# Editing a minibinder against a viral endonuclease

Target, a viral endonuclease: MRKEEQKMWDRLKPQMQALGVKYDRVESPATAPDFPDLAYTWGRRHGFIEMKATEIDDKGRLDLRHFTPGQRRWLRNRSPGGATWLLIRVYGPEEMWLVLKGTFAFSVADRPTLLDIEPFTYLTHKGGVTAEWLRQWLLQA

Starting binder: MSVTVTRYRTPRQPGLIPYRIVDDDGELRSEFRFRADLDDDDVIASVLRFAASIGDDVTYEDLD

Co-folded model of the target and the binder:
Amino acid sequence: MRKEEQKMWDRLKPQMQALGVKYDRVESPATAPDFPDLAYTWGRRHGFIEMKATEIDDKGRLDLRHFTPGQRRWLRNRSPGGATWLLIRVYGPEEMWLVLKGTFAFSVADRPTLLDIEPFTYLTHKGGVTAEWLRQWLLQA
Amino acid sequence: MSVTVTRYRTPRQPGLIPYRIVDDDGELRSEFRFRADLDDDDVIASVLRFAASIGDDVTYEDLD
């Protein structure tokens, strides 16, 4: 899973650079193990992104068991103060990206169907990450 | 490719306004849920700009 998160970052980085977004990729330290993978600043907006990679199994479910209770608490508890996000890459014949606000971190099941997760998604997109797609959500609160 | 952007409201997420982008085959390409207290013209322009980045022709519908 860590290799798959690196692949997500490899897709995001050039697009963030194209937008002039300032960012830090964060390896969670022992003293703050639930800290999100990515911190960013764009203009006057600061945000935090937890990244998860998964695929849809033969029953139509995502595997999000690696989205831990601690990570969920971190995103939700900070959501009143600003932008906290869960970003999910779903592998398949065409990749899919889901963006959820940290407000809904506990509304997302460990193994949801796409229908289960839909009411809590802020954005969905089938295709690659582009700067225009990032523009749609990085500045939102 | 031609896409249709549809704006609508849903009671399931009060305070958000969904925009769906559907292609010629009826496949959902993207869906955005923006805060309803944002300026509608700004949001619509942004969504249409994104839709134009994935489709050659963009149709807009407001079902609200």

All structures and binding effects here are inferred by computation rather than observed.

## Strand 3 and nearby positions

Q: In binder strand 3, F32 packs against target L123, W133 and Q136, and F34 against Q136 and Q140. Is F32I+F34L beneficial, detrimental or neutral?

A: Predicted to be highly beneficial, so it becomes the parent. I32 contacts target Y122, L123 and Q136, while L34 only grazes Y122. Binder F50 and I54 gain packing on target L123 and H125, respectively. Smaller side chains may let the helix settle closer.

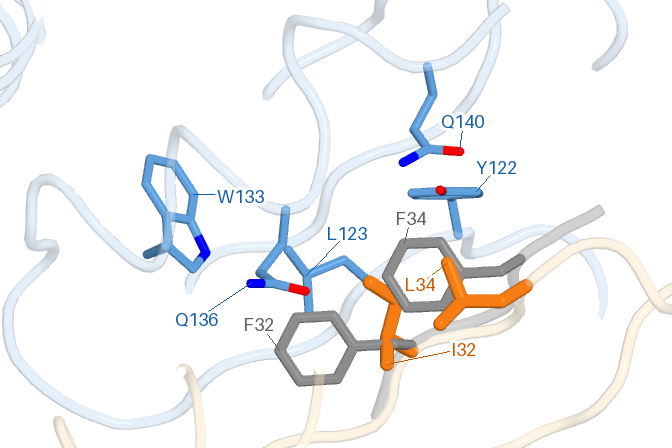
F32I+F34L near target Y122, L123 and Q136, with old side chains gray, new ones orange and target residues blue. In every panel, a dashed line is a polar contact in that particular model; the description keeps to bonds found in a majority of the models.

Q: Binder R29 salt-bridges target E94 and hydrogen-bonds to K126's backbone; S46, in helix 1, hydrogen-bonds to target Q136. Verdict on R29K+S46A?

A: Detrimental, by prediction. K29 keeps the salt bridge and backbone pairing but loses the side-chain bond to K126, and A46 hardly reaches Q136. Either loss could be responsible.

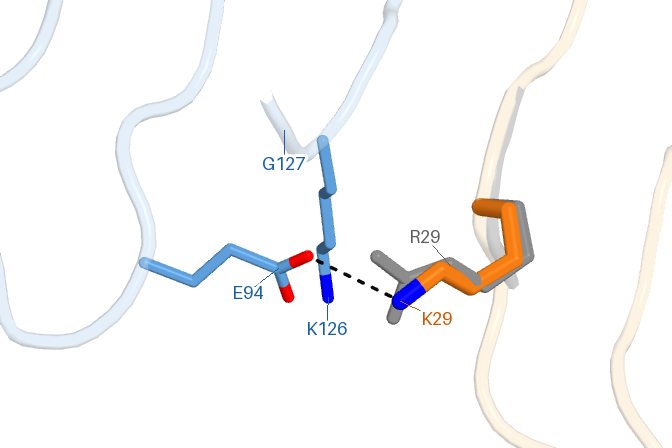
R29K beside target E94 and K126.

Q: Binder loop residue L28 brushes target K126, next to R29's bridge with E94. Does L28Y+R29D at least match the parent?

A: No, it is predicted to fall far short. The mutant cannot be placed reliably. Aspartate facing target E94 plausibly turns attraction into repulsion.

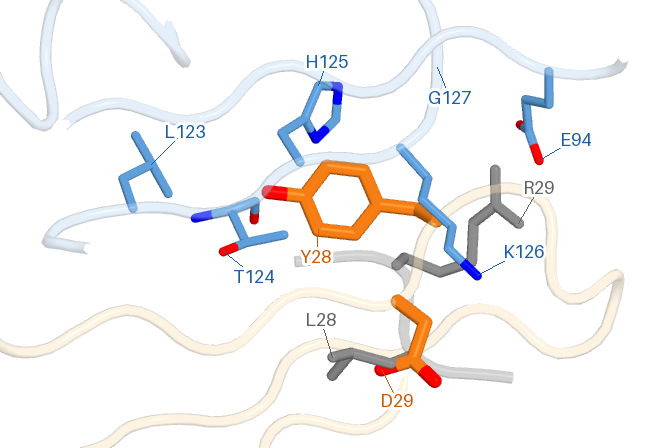
L28Y+R29D laid onto the parent's pose, near target E94 and K126.

Q: Binder loop residue Q13 touches target F104 and hydrogen-bonds to P119's backbone; strand residue S30 hydrogen-bonds to target H125. Does Q13S+S30L tighten or loosen binding?

A: It loosens it greatly in the prediction, leaving no dependable binding position. Serine may be too short to reach P119, and leucine's side chain cannot hydrogen-bond.

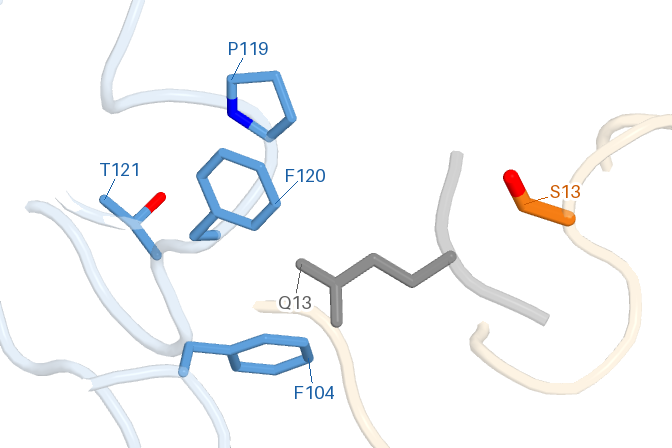
Q13S overlaid on the parent's pose, near target F104 and P119.

## Around target E118 and P119

Q: Binder E31 pairs with target T124's backbone but lies near the like-charged E118. R33 salt-bridges E118 and hydrogen-bonds to target T121. Does E31K+R33S make the binder stick better?

A: No, predicted binding is worse. K31 takes over the bonds to E118 and T121, while S33 contacts only target Y122, and binder F50 leaves L123. The positive charge may be better placed at 33.

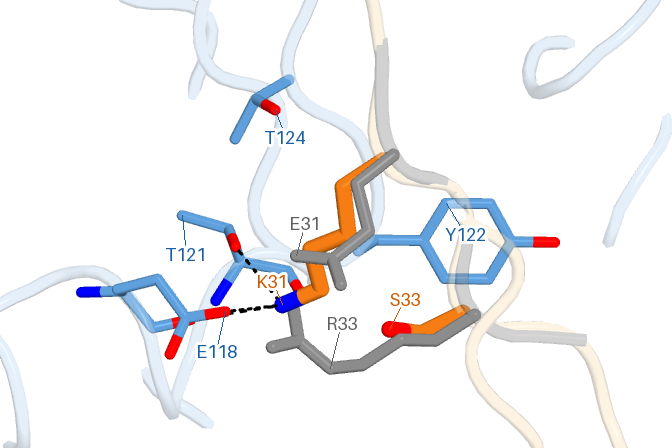
E31K+R33S with target E118, T121, Y122 and T124.

Q: Binder Q13 contacts target F104 and P119, while Y60, in strand 4, has no lasting target contact. Which label fits Q13D+Y60L: beneficial, detrimental or neutral?

A: Strongly detrimental, as computed, with no trustworthy pose. Aspartate, like serine, may lack glutamine's reach, or losing Y60 may disturb the fold.

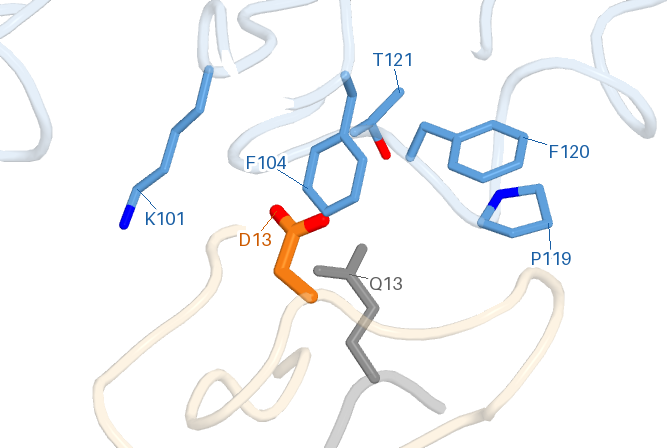
Q13D superimposed on the parent's pose, near target F104 and P119.

Q: Binder V22, in strand 2, makes no steady target contact; R33 engages target E118, T121 and Y122. Verdict on V22T+R33K?

A: Predicted beneficial, and this is the new parent. K33 keeps the salt bridge and bonds to the target backbone, losing the one to T121's side chain. T22 stays out of contact. The contacts don't explain the gain.

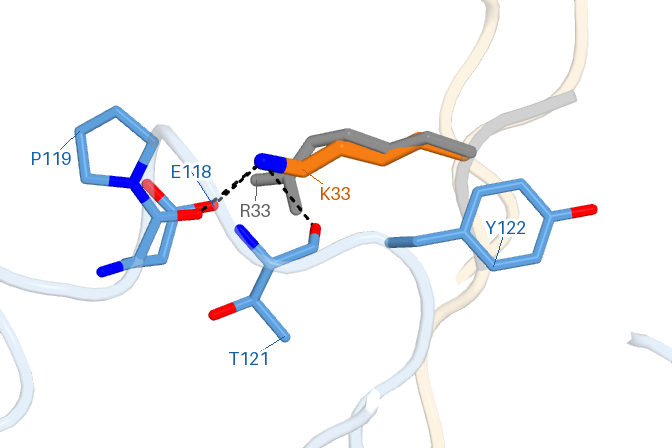
R33K beside target E118, T121 and Y122.

## Helix 1 and the neighbouring strand

Q: In the binder's helix, R49 salt-bridges target E132, near R135, and F50 packs against L123, E132, W133 and Q136. Is R49K+F50M at least as good as the parent?

A: No, it is expected to fall short. K49 loses the bridge, and M50 retains only W133 and Q136. New hydrogen bonds from binder S30 and S53 apparently cannot make up for the lost bridge and aromatic packing.

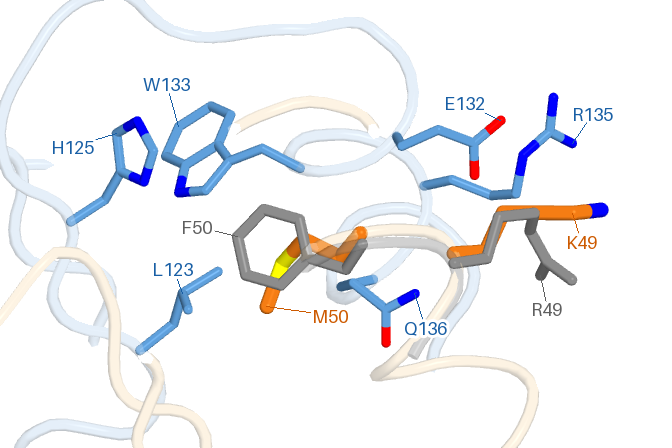
R49K+F50M facing target E132, W133 and Q136.

Q: Binder I32 rests on target Y122, L123 and Q136, and helix residue S53 on E132. With I32K+S53E, is binding tighter or looser?

A: Much looser, in the model. K32 adds hydrogen bonds to Q136, and E53 bonds to target T130. The likely costs are a charge in a hydrophobic patch and an acid beside E132.

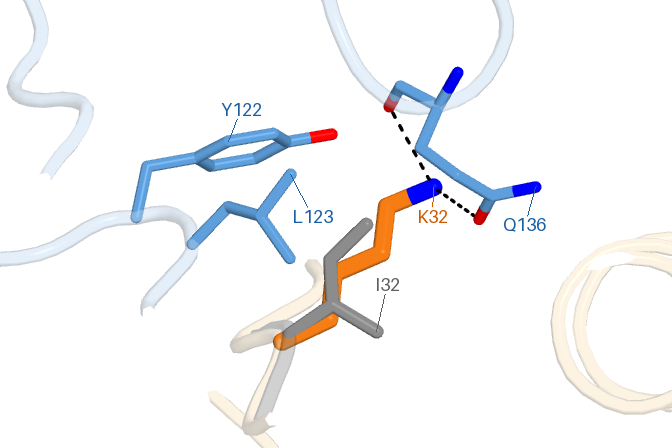
I32K against target Y122, L123 and Q136.

Q: Binder R29 holds target E94 and K126, while S53 touches E132. Does R29E+S53T improve binding?

A: No, predicted binding is far worse, and the pose is uncertain. As with aspartate, an acid at 29 probably repels E94, though S53T may contribute.

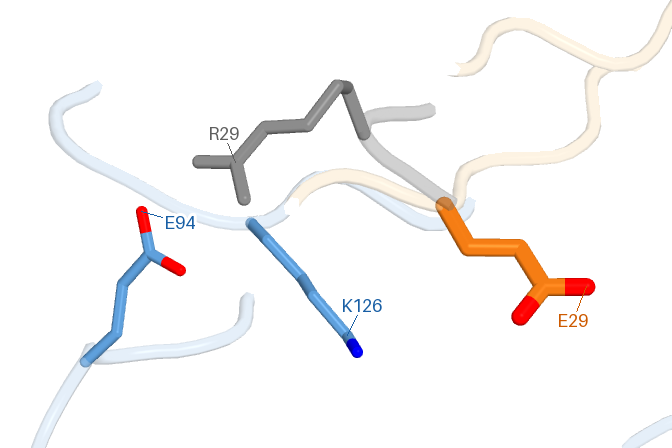
R29E placed on the parent's pose, near target E94 and K126.

Q: Binder P18, in strand 2, has no steady target contact, and L34 now packs against target Y122. Is P18I+L34E beneficial, detrimental or neutral?

A: Beneficial, by prediction, and it becomes the parent. E34 keeps the packing and adds a hydrogen bond to Y122, while binder F50 trades target L123 for H125. I18 makes no steady contact, but replacing proline may steady its strand. Either edit could be the cause.

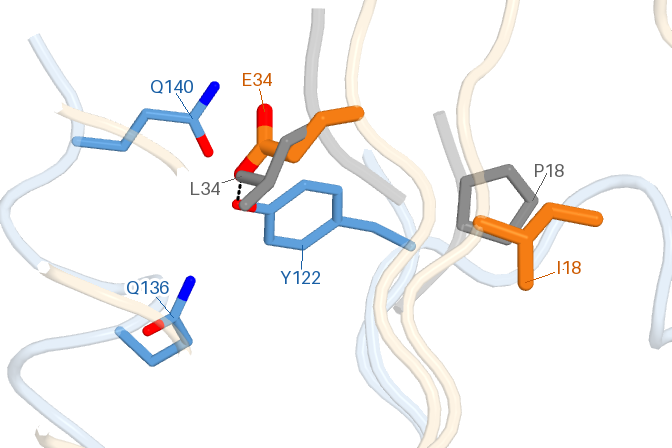
L34E, from P18I+L34E, with target Y122, Q136 and Q140.

## Along the paired strand

Q: Binder E31 pairs with target T124 near E118, and S53 lies against E132. Verdict on E31M+S53L?

A: Computed to be very detrimental. M31 packs against target L123 and T124, and L53 stays on E132. However, binder R12 loses a salt bridge to E118, Q13 loses packing on P119, and I32 leaves Y122. Those losses may outweigh relieving the charge repulsion.

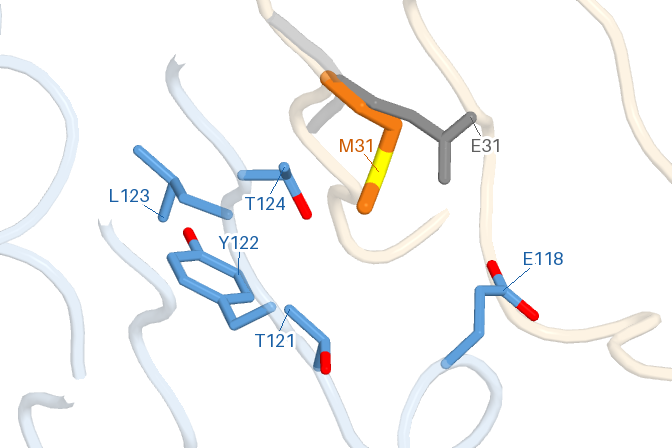
E31M near target E118, L123 and T124.

Q: Binder S30 hydrogen-bonds to target H125, and E31 to T124's backbone. Does S30H+E31F match or beat the parent?

A: No, it falls well short in the prediction. H30 keeps its H125 bond, and both rings gain packing, including on target L123. But binder R49 loses its E132 bridge and I54 leaves H125, suggesting that the bulk displaces the helix.

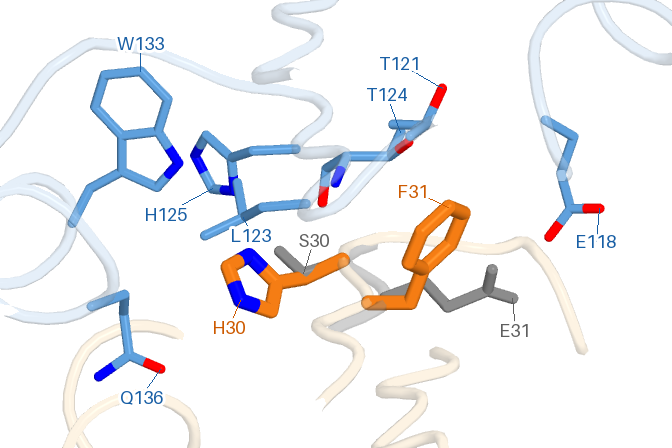
S30H+E31F among target E118, L123, T124 and H125.

Q: Binder E31 pairs with target T124, and I32 contacts Y122, L123 and Q136. Does E31V+I32F tighten or loosen binding?

A: Modelled binding loosens sharply. V31 keeps the pairing, but F32 misses Y122, and binder R12, Q13 and I54 lose contacts. As with M31, removing the acid may release the R12 loop, and the ring may fit poorly.

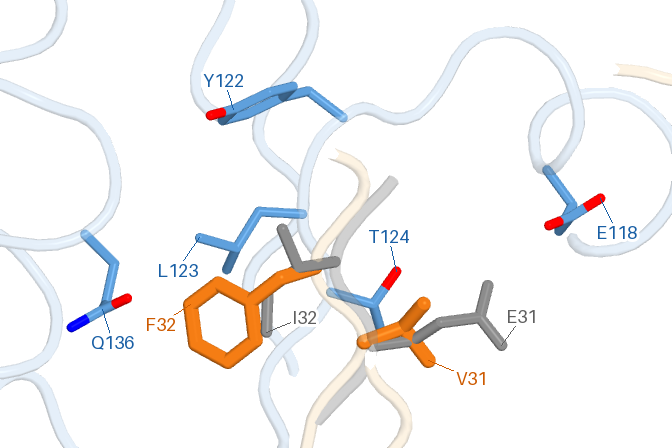
E31V+I32F near target Y122, L123, T124 and Q136.

Q: Binder I32 sits against target Y122, L123 and Q136, while R49 bridges to E132. Does I32Y+R49Y help the binder stick?

A: No, it is predicted to bind much worse. Y32 swaps Y122 for target W133, Y49 has no persistent contact, and binder I54 leaves H125. A ring at 32 again seems to hold the helix away, and the bridge is gone too.

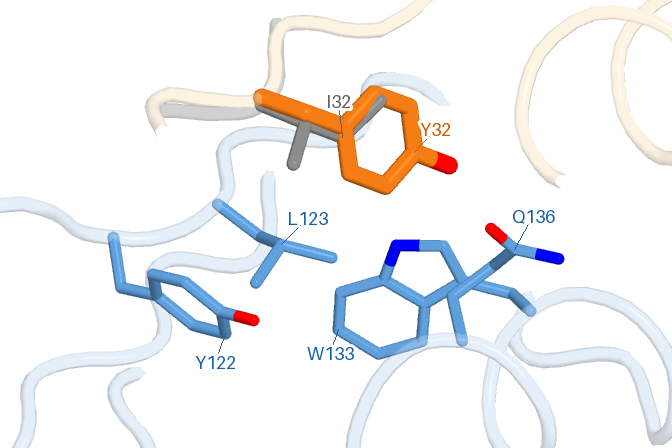
I32Y beside target L123, W133 and Q136.

Q: Binder R29 grips target E94 and K126, and E34 hydrogen-bonds to Y122. How would you label R29L+E34H?

A: Severely detrimental, by prediction. The pose shifts, neither new residue holds a target contact, and binder R12 and R49 lose their salt bridges. These positions probably anchor the strand's ends.

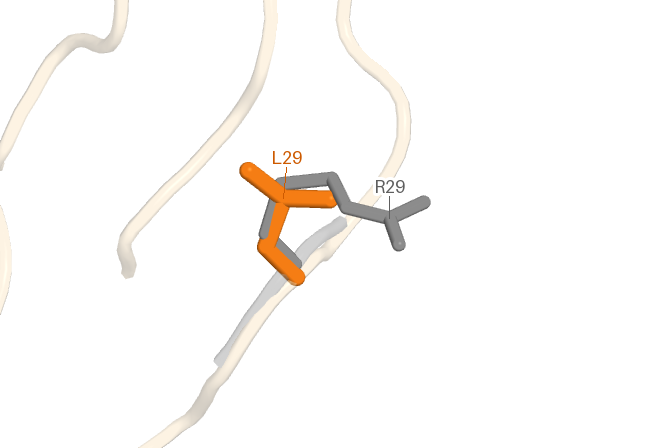
R29L with the old binder laid onto the new pose, where no target residue is close enough to draw.

## The whole interface

The best design carries P18I+V22T+F32I+R33K+F34E. It is predicted to bind far better than the start, with a confidently modelled interface.

Final binder: MSVTVTRYRTPRQPGLIIYRITDDDGELRSEIKERADLDDDDVIASVLRFAASIGDDVTYEDLD

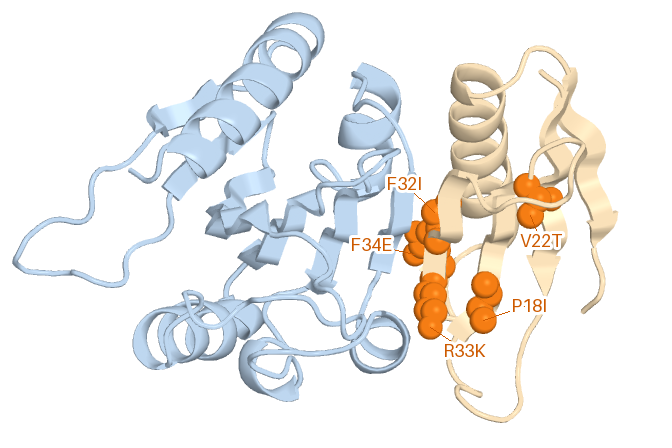
The final complex, with the target pale blue, the binder pale orange and changed side chains as orange spheres.

The predictions favor a binder strand paired with target Y122, T124 and K126. Along it, they favor arginine at 29 for target E94, a small hydrogen-bonding serine at 30 for H125, isoleucine at 32 for Y122 and L123, a positive charge at 33 for E118, and glutamate at 34 for Y122. Every mutant replacing binder E31 fares worse, despite that residue's acidic neighbour on the target.

In the helix, the favored set is S46 bonding to target Q136, R49 bridging to E132, aromatic F50 against W133 and H125, and a small S53. In the loop, R12 and Q13 hold target E118 and P119.

The predictions disfavor acids at 29, bulk at 30, and rings or lysine at 32. Extra local contacts tend not to pay when the helix or loop loses its hold. Because every mutant pairs edits, these single-position preferences remain inferences.